Engineer: One arginine stands out at this site, sitting on a helix where the starting antibody Fv holds it by both backbone and side chain. It belongs to our target, an Lrp/AsnC family transcriptional regulator from Actinomycetota.

Target sequence: MVRAYVLIKVESGRTRDIIELLRELPTVERADSVTGPIDIIALVNADDPRALADLIFRSVQTMQGVKETDTRIVVDG

Starting design: VH: EVQLVESGGGLVKPGGSLKLSCAASGFPVSILWMSWVRQSPEKRLEWVAEVRPDGDRKYYPDTLTGRFTISRDNAKNTLYLEMTSLRSEDTAMYYCASRGISRDYWGQGTLVTVSA VL: DIVMTQSPSSLAVSVGEKVTMSCRSSQSLLRELLGHNLLAWFQQKPGQSPKMLIYWASDRASGVPDRFTGSGSGTDFTLTISSVQAEDLAVYYCKQSLRGPTFGGGTKLEIK

Computed backbone of the complex, before any changes:
């Protein structure tokens, strides 16, 4: 299992919709709206680094209203 | 090397109760969607319960309202299904399952027989 | 509440033949903002638990051979096996996960 924080910027007014979509993904453990320059932080789990990349590129980045993602893999948790 | 092992099945009379266990290894049960799926003697598959990691939210089909309860014990890394007011139509093989996006994990199943 | 209907209920083919089977849902399975149809195909070999073959209507699960192809969208979906092999003897189920997961009744594939 690979664990990561995904920092997500979304289009104005889309934060709640994107959180709901993230929570529909089986690999998303939690998703929270946060203050500051990033709109959402998601905690995700994947089988391996390839599965993590697929999640990001094929599920998260393709959501309508997602502008940017920045993925931080957990190395000591 | 994810493994799910169900236990606790057996013969029970109508109106009885039974608690199934699913011991997980290779991952914490707290981080994935966990579910129970049953298969009737006629080989029909039916989802019966699901618990999600976010807020520990629990979901059941309307047809099973109030009789089945899913839970998990993170310290024991174990998922449970508590079944009450059992009926003959609840006779099935009960599978524990976990979901990723591109892969799923299933146990071998535990047989529940409800018969007078 | 979403009804999944599979056809045919059974079929028998020889090794090397092409097989198609269908799955129809009572509602569209497209999750529009996500951009995916929430339809999966499962294989259950005799004496085994189910195993996911296809997710999001057309994506192969890890380790699934190229001969398995999922297609369709909305309410009509097809599983195709381009060249059936002996180990493909199984019951095949479709499943929706848009609202409270439900399974189709299955298609039994037999090898002559």
């Amino acid at each position: 299992m690979v664990r990561a924080y995904v920092l997500i910027k979304v289009e104005s007014g889309r934060t709640r919709d994107i959180i709901e979509l993230l929570r529909e993904l089986p690999t998303v453990e939690r998703a929270d709206s946060v203050t500051g320059p990033i709109d959402i932080i998601a905690l995700v789990n994947a089988d391996d680094p390839r599965a993590l990349a697929d999640l990001i590129f094929r599920s998260v980045q393709t959501m309508q209203g997602v502008k940017e993602t920045d993925t931080r893999i957990v190395v000591d948790g | 090397e994810v493994q799910l092992v169900e236990s606790g099945g057996g013969l029970v009379k109508p109106g009885g109760s039974l608690k199934l266990s699913c011991a997980a290894s290779g991952f914490p049960v707290s981080i994935l969607w966990m579910s129970w799926v049953r298969q009737s003697p006629e080989k029909r598959l039916e989802w019966v319960a699901e618990v999600r990691p976010d807020g520990d939210r629990k979901y059941y089909p309307d047809t099973l309202t109030g009789r089945f309860t899913i839970s998990r014990d993170n310290a024991k890394n174990t998922l449970y299904l508590e079944m009450t007011s059992l009926r003959s139509e609840d006779t099935a093989m009960y599978y524990c399952a976990s979901r990723g996006i591109s892969r799923d994990y299933w146990g071998q199943g535990t047989l529940v027989t409800v018969s007078a | 509440d979403i009804v999944m209907t599979q056809s045919p209920s059974s079929l028998a083919v020889s090794v090397g033949e092409k097989v198609t089977m269908s799955c129809r849902s009572s509602q569209s399975l497209l999750r529009e903002l996500l951009g995916h149809n929430l339809l999966a195909w499962f294989q259950q070999k005799p004496g085994q638990s189910p195993k996911m073959l296809i997710y999001w209507a057309s994506d192969r699960a890890s380790g699934v051979p190229d001969r398995f192809t999922g297609s369709g969208s909305g309410t009509d979906f097809t599983l195709t096996i381009s060249s059936v092999q002996a180990e493909d003897l199984a019951v095949y189920y479709c499943k929706q996960s848009l609202r409270g997961p439900t399974f189709g009744g299955g298609t039994k594939l037999e090898i002559k």

Analyst: That is target R58. Binder residues carry VH or VL here, and unprefixed residues are the target's. Numbering runs sequentially along each chain, without an antibody scheme. Every structure and every shift in binding is computed, and none is confirmed by measurement.

Engineer: Does VL H36K enhance binding to the target?

Analyst: Yes, it is predicted to enhance binding, and it becomes the current lead. In CDR-L1, histidine and lysine both hydrogen-bond to the backbone of R58. Elsewhere, VH R103 gains a salt bridge with D47, while VL L34 loses contact with L25. The local contact is the same, so it does not explain the gain.

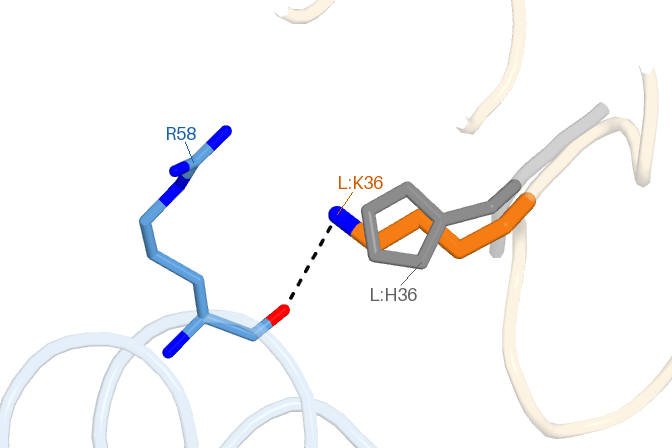
VL H36K beside target R58, with the old side chain gray, the new one orange and the target blue. Dashes in these pictures mark polar contacts in a single prediction; the text follows the consensus of the predictions, so the two can differ.

Engineer: Is VH P53F/VL L34I expected to keep, gain or lose binding?

Analyst: Likely to lose a great deal. In the current lead, VH P53 in CDR-H2 rests against E29, and VL L34 in CDR-L1 against M63. The variant cannot be placed reliably on the target. Phenylalanine adds bulk and isoleucine branches closer to the backbone, so either could disturb the fit.

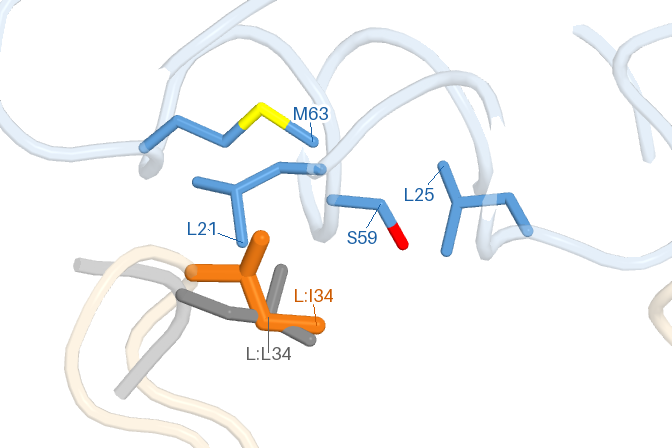
VL L34I with target L21, L25, S59 and M63.

Engineer: Tag VL L33S/VL W56S as better, worse or tie.

Analyst: Worse, by a wide predicted margin. VL L33 in CDR-L1 lies against D17 and Q64, with a backbone-to-backbone hydrogen bond to Q64, and VL W56 in CDR-L2 covers S59. With the serines, no dependable binding arrangement emerges. Shrinking both side chains probably removes too much contact surface.

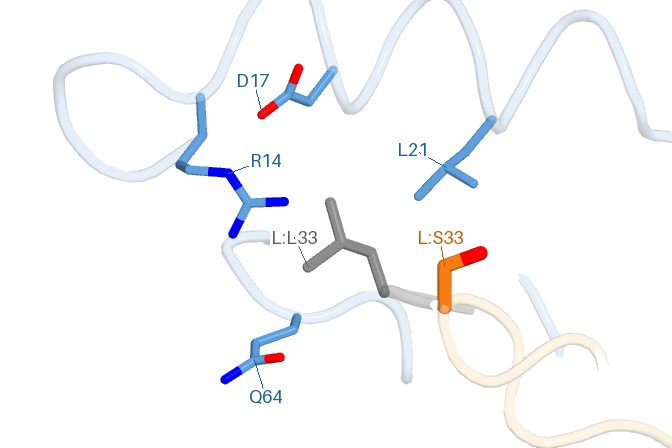
VL L33S with target R14, D17, L21 and Q64.

Engineer: True or false: VH P53N/VL R31N would boost affinity.

Analyst: False; predicted affinity drops sharply. VL R31 in CDR-L1 lies along L21 and forms a salt bridge with E24, while VH P53 meets E29. The variant's placement is uncertain. Asparagine lacks both arginine's charge and proline's rigidity, and either loss might matter.

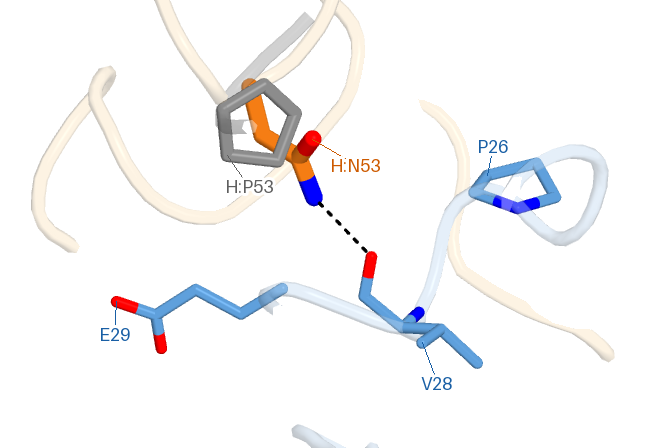
VH P53N with target P26, V28 and E29.

Engineer: Would VH R52Y/VH D54E help or hurt the interaction?

Analyst: Hurt, according to the prediction. Both sit in CDR-H2, where VH position 52 only grazes R23 before and after. The aspartate at VH position 54 skims R23 and E29, whereas the longer glutamate forms a salt bridge with R23. However, VH W33 loses its packing against L25, which may outweigh the new charge pair.

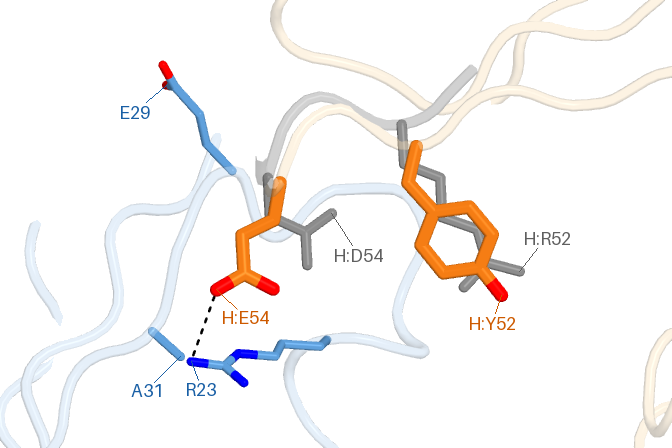
VH R52Y/VH D54E with target R23, E29 and A31.

Engineer: Does VH P53S on its own enhance binding?

Analyst: No, it reduces predicted binding. Serine keeps the contact with E29 and adds hydrogen bonds to the backbones of V28 and E29, while the salt bridge from VH R103 to D47 disappears. My inference is that proline holds CDR-H2 in a useful shape that extra hydrogen bonds cannot replace.

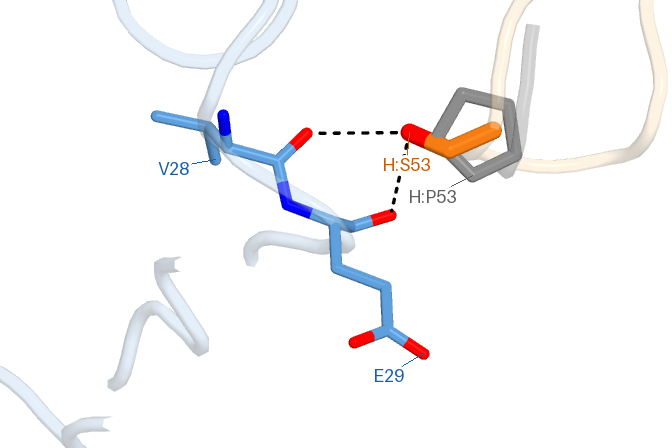
VH P53S with target V28 and E29.

Engineer: Should VL R31Y/VL Y55Q keep, gain or lose binding?

Analyst: It is expected to lose binding heavily. Tyrosine cannot reproduce the salt bridge from VL R31 to E24, and VL Y55, a framework residue, only brushes R58 in the current lead. That makes the missing charge a plausible cause, but the modelled complex is too uncertain to show new contacts.

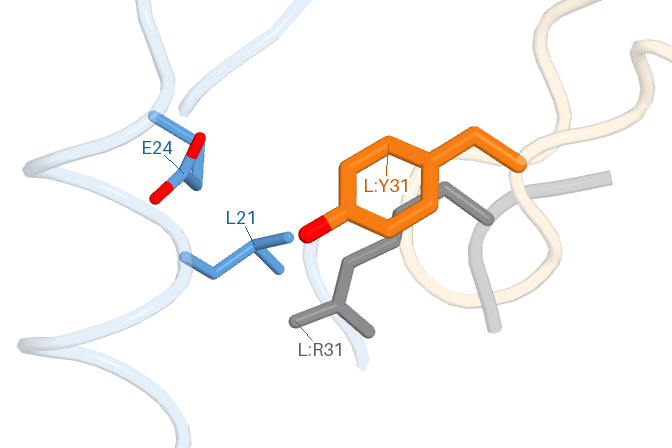
VL R31Y with target L21 and E24.

Engineer: Better, worse or tie for VH D54S/VL L34I?

Analyst: Far worse, as computed. Serine grazes E29 and gives up aspartate's faint contact with R23, while isoleucine meets M63 as leucine does. VH S102 gains a hydrogen bond to D47, but VH W33 loses L25, VH I101 loses T27, and VH R103 loses its bridge to D47. VH R52 also ends up near R23, so removing the neighboring negative charge may expose repulsion between these arginines.

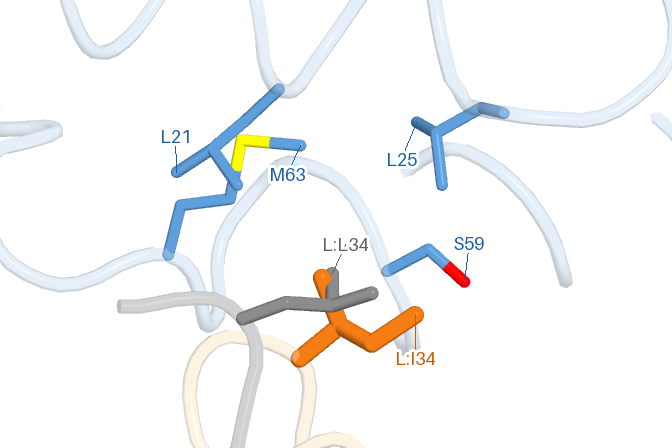
VL L34I among target L21, L25, S59 and M63.

Engineer: True or false: VL Y55R/VL D59A would raise affinity.

Analyst: False; modelled affinity goes down. VL D59 in CDR-L2 forms a salt bridge with R58, which VL Y55 lightly touches, and neither replacement holds any lasting target contact. VH D54 picks up R30, but VL W56 leaves S59, VH L32 leaves M1, and VH R103 loses its bridge to D47. A more positive surface probably suits R58 poorly.

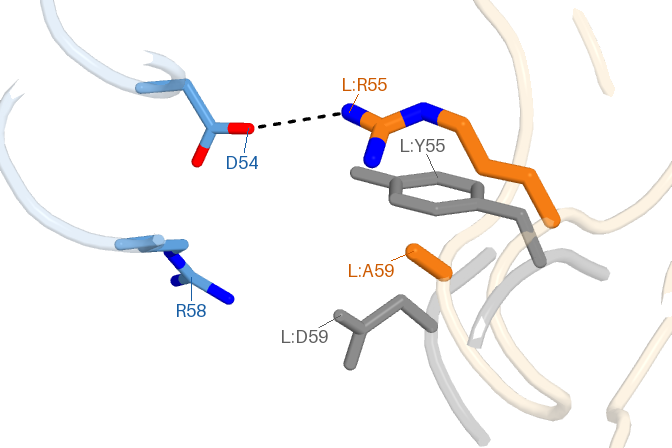
VL Y55R/VL D59A with target D54 and R58.

Engineer: Would VH W33F/VL R31H help or hurt?

Analyst: Hurt, and the predicted loss is large. In CDR-H1, phenylalanine retains tryptophan's contacts with E24, L25 and P26. Histidine keeps L21 but loses the salt bridge to E24, which pairs with VH R52 instead. VL L34 gains L21, yet VL L33 stops packing against Q64, and VL K36 exchanges its hydrogen bond to R58 for a like-charge encounter. This suggests a disturbed CDR-L1, although the smaller VH ring could contribute.

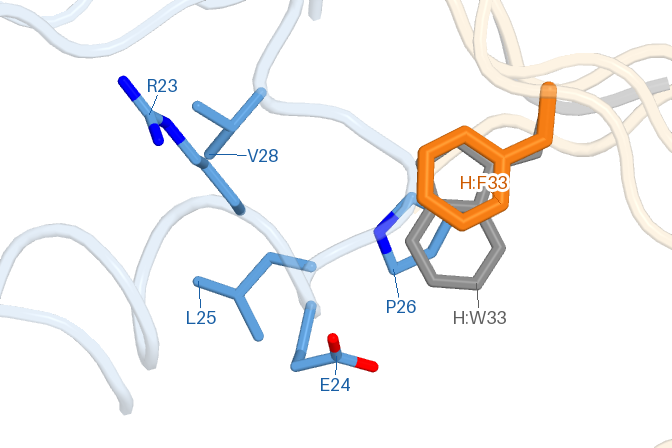
VH W33F with target R23, E24, L25, P26 and V28.

Engineer: Does VH I101E/VL L33V enhance binding?

Analyst: No, it is predicted to reduce binding greatly. VH I101 in CDR-H3 sits against T27 and L55, and VL L33 against D17 and Q64. The variant has no trustworthy placement. Glutamate may be costly beside nonpolar L55, and the shorter valine may fall short of leucine's partners.

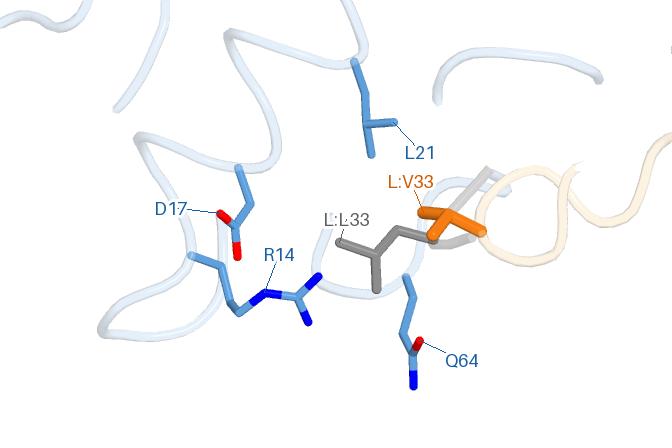
VL L33V with target R14, D17, L21 and Q64.

Engineer: Is VH I31K/VH P53R expected to keep, gain or lose binding?

Analyst: Likely to lose it in part. VH I31 in CDR-H1 touches E29 and N45; lysine keeps only E29 and approaches R3. Arginine retains proline's E29 contact and hydrogen-bonds to the backbones of V28 and E29, but comes close to R23. VH L32 also loses M1. Although E29 is acidic, the target's nearby arginines probably repel the added positive charges.

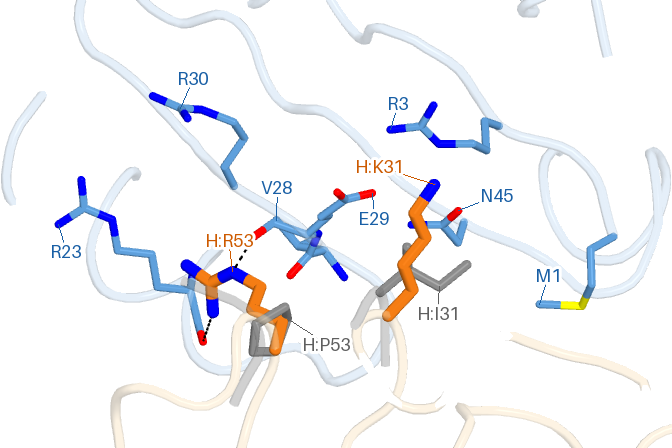
VH I31K/VH P53R with target R3, R23, V28, E29 and N45.

Engineer: Tag VH I31S/VH I101Y as better, worse or tie.

Analyst: Better in the prediction, so both swaps join VL H36K in the current lead. VH S31 trades packing against E29 and N45 for a hydrogen bond from its backbone to N45. VH Y101 gives up T27, keeps L55 and spreads across A51 and target D54. It hydrogen-bonds to S59 and the backbone of target D54, and its own backbone bonds to D47. The VH S102 backbone also bonds to D47, as the VH R103 salt bridge goes. A ring with a polar tip seems well suited to this partly nonpolar helix face, though neither swap is tested alone.

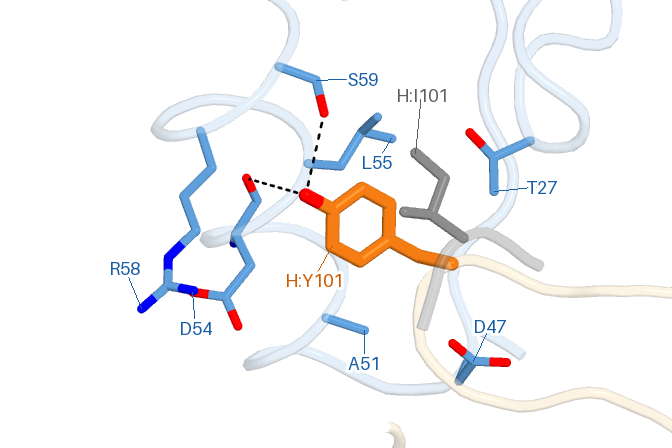
VH I101Y with target T27, D47, A51, D54, L55 and S59.

Engineer: True or false: VH D54Y/VL L34F would boost affinity.

Analyst: True, predicted affinity goes up, and the current lead takes both swaps. Where aspartate only skims R23 and E29, VH Y54 lies against R23 and hydrogen-bonds to it. Where leucine reaches just M63, VL F34 also covers L21, L25 and S59. VH R99 gains contact with P26 too. Both rings plausibly fill underused space, and their contributions cannot be separated.

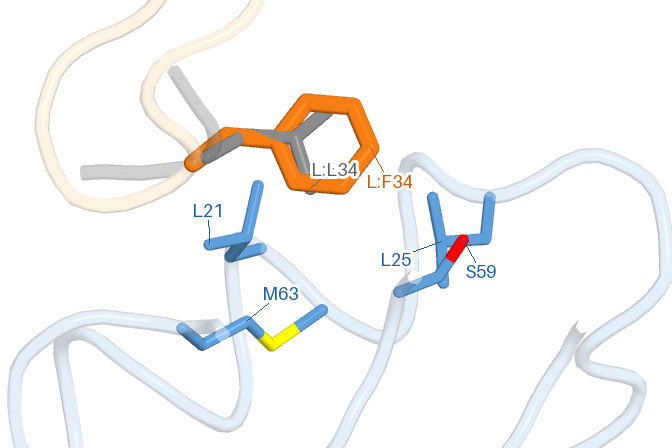
VL L34F with target L21, L25, S59 and M63.

Engineer: Would VH G26I/VH S31Y help or hurt?

Analyst: Hurt, severely, in the prediction. In CDR-H1, VH G26 has a glancing contact with M1, and isoleucine makes no consistent one. VH Y31 keeps serine's backbone bond to N45, packs against R3 and N45, and hydrogen-bonds to R3. VH Y54 even adds a bond to R30. These contacts do not explain the loss; perhaps the loop needs a backbone shape that glycine permits.

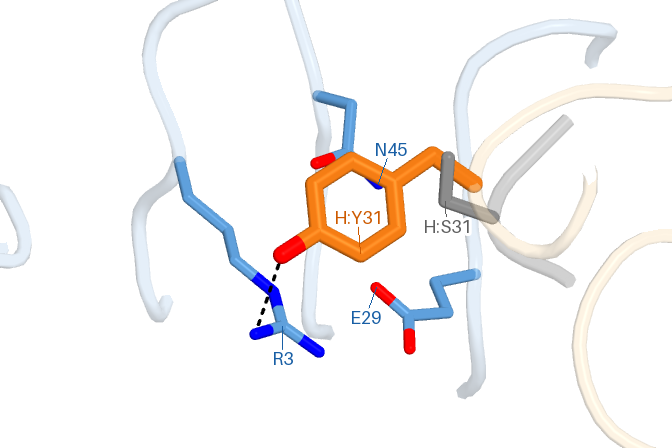
VH S31Y with target R3, E29 and N45.

Engineer: Which design comes out best overall?

Analyst: The one carrying VH I31S/VH D54Y/VH I101Y/VL L34F/VL H36K. It is predicted to bind far better than the start, and its interface is modelled with confidence.

Final design: VH: EVQLVESGGGLVKPGGSLKLSCAASGFPVSSLWMSWVRQSPEKRLEWVAEVRPYGDRKYYPDTLTGRFTISRDNAKNTLYLEMTSLRSEDTAMYYCASRGYSRDYWGQGTLVTVSA VL: DIVMTQSPSSLAVSVGEKVTMSCRSSQSLLRELFGKNLLAWFQQKPGQSPKMLIYWASDRASGVPDRFTGSGSGTDFTLTISSVQAEDLAVYYCKQSLRGPTFGGGTKLEIK

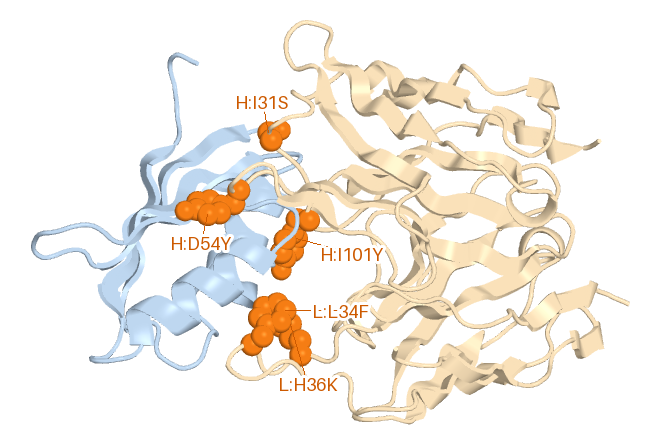
The whole final complex, with the target pale blue, the binder pale orange and side chains that differ from the start as orange spheres.

Engineer: What does this target want from a binder?

Analyst: The predictions favor aromatic rings in particular places: tyrosine at VH 101 against the helix around L55, tyrosine at VH 54 beside R23, and phenylalanine at VL 34 on the hydrophobic patch of L21, L25 and M63. Small, neutral VH S31 accompanies them near N45, and lysine is preferred to histidine at VL 36.

They also favor keeping the salt bridges from VL R31 to E24 and from VL D59 to R58, the rigid VH P53, and the large packing side chains of VH W33, VL L33 and VL W56. They disfavor added positive charge near R3 and R23, glutamate at VH 101, isoleucine at VL 34, and combined bulk at VH 26 and VH 31. Most of this is inferred from paired swaps; only the preferences at VL 36 and VH 53 have support from a swap made alone.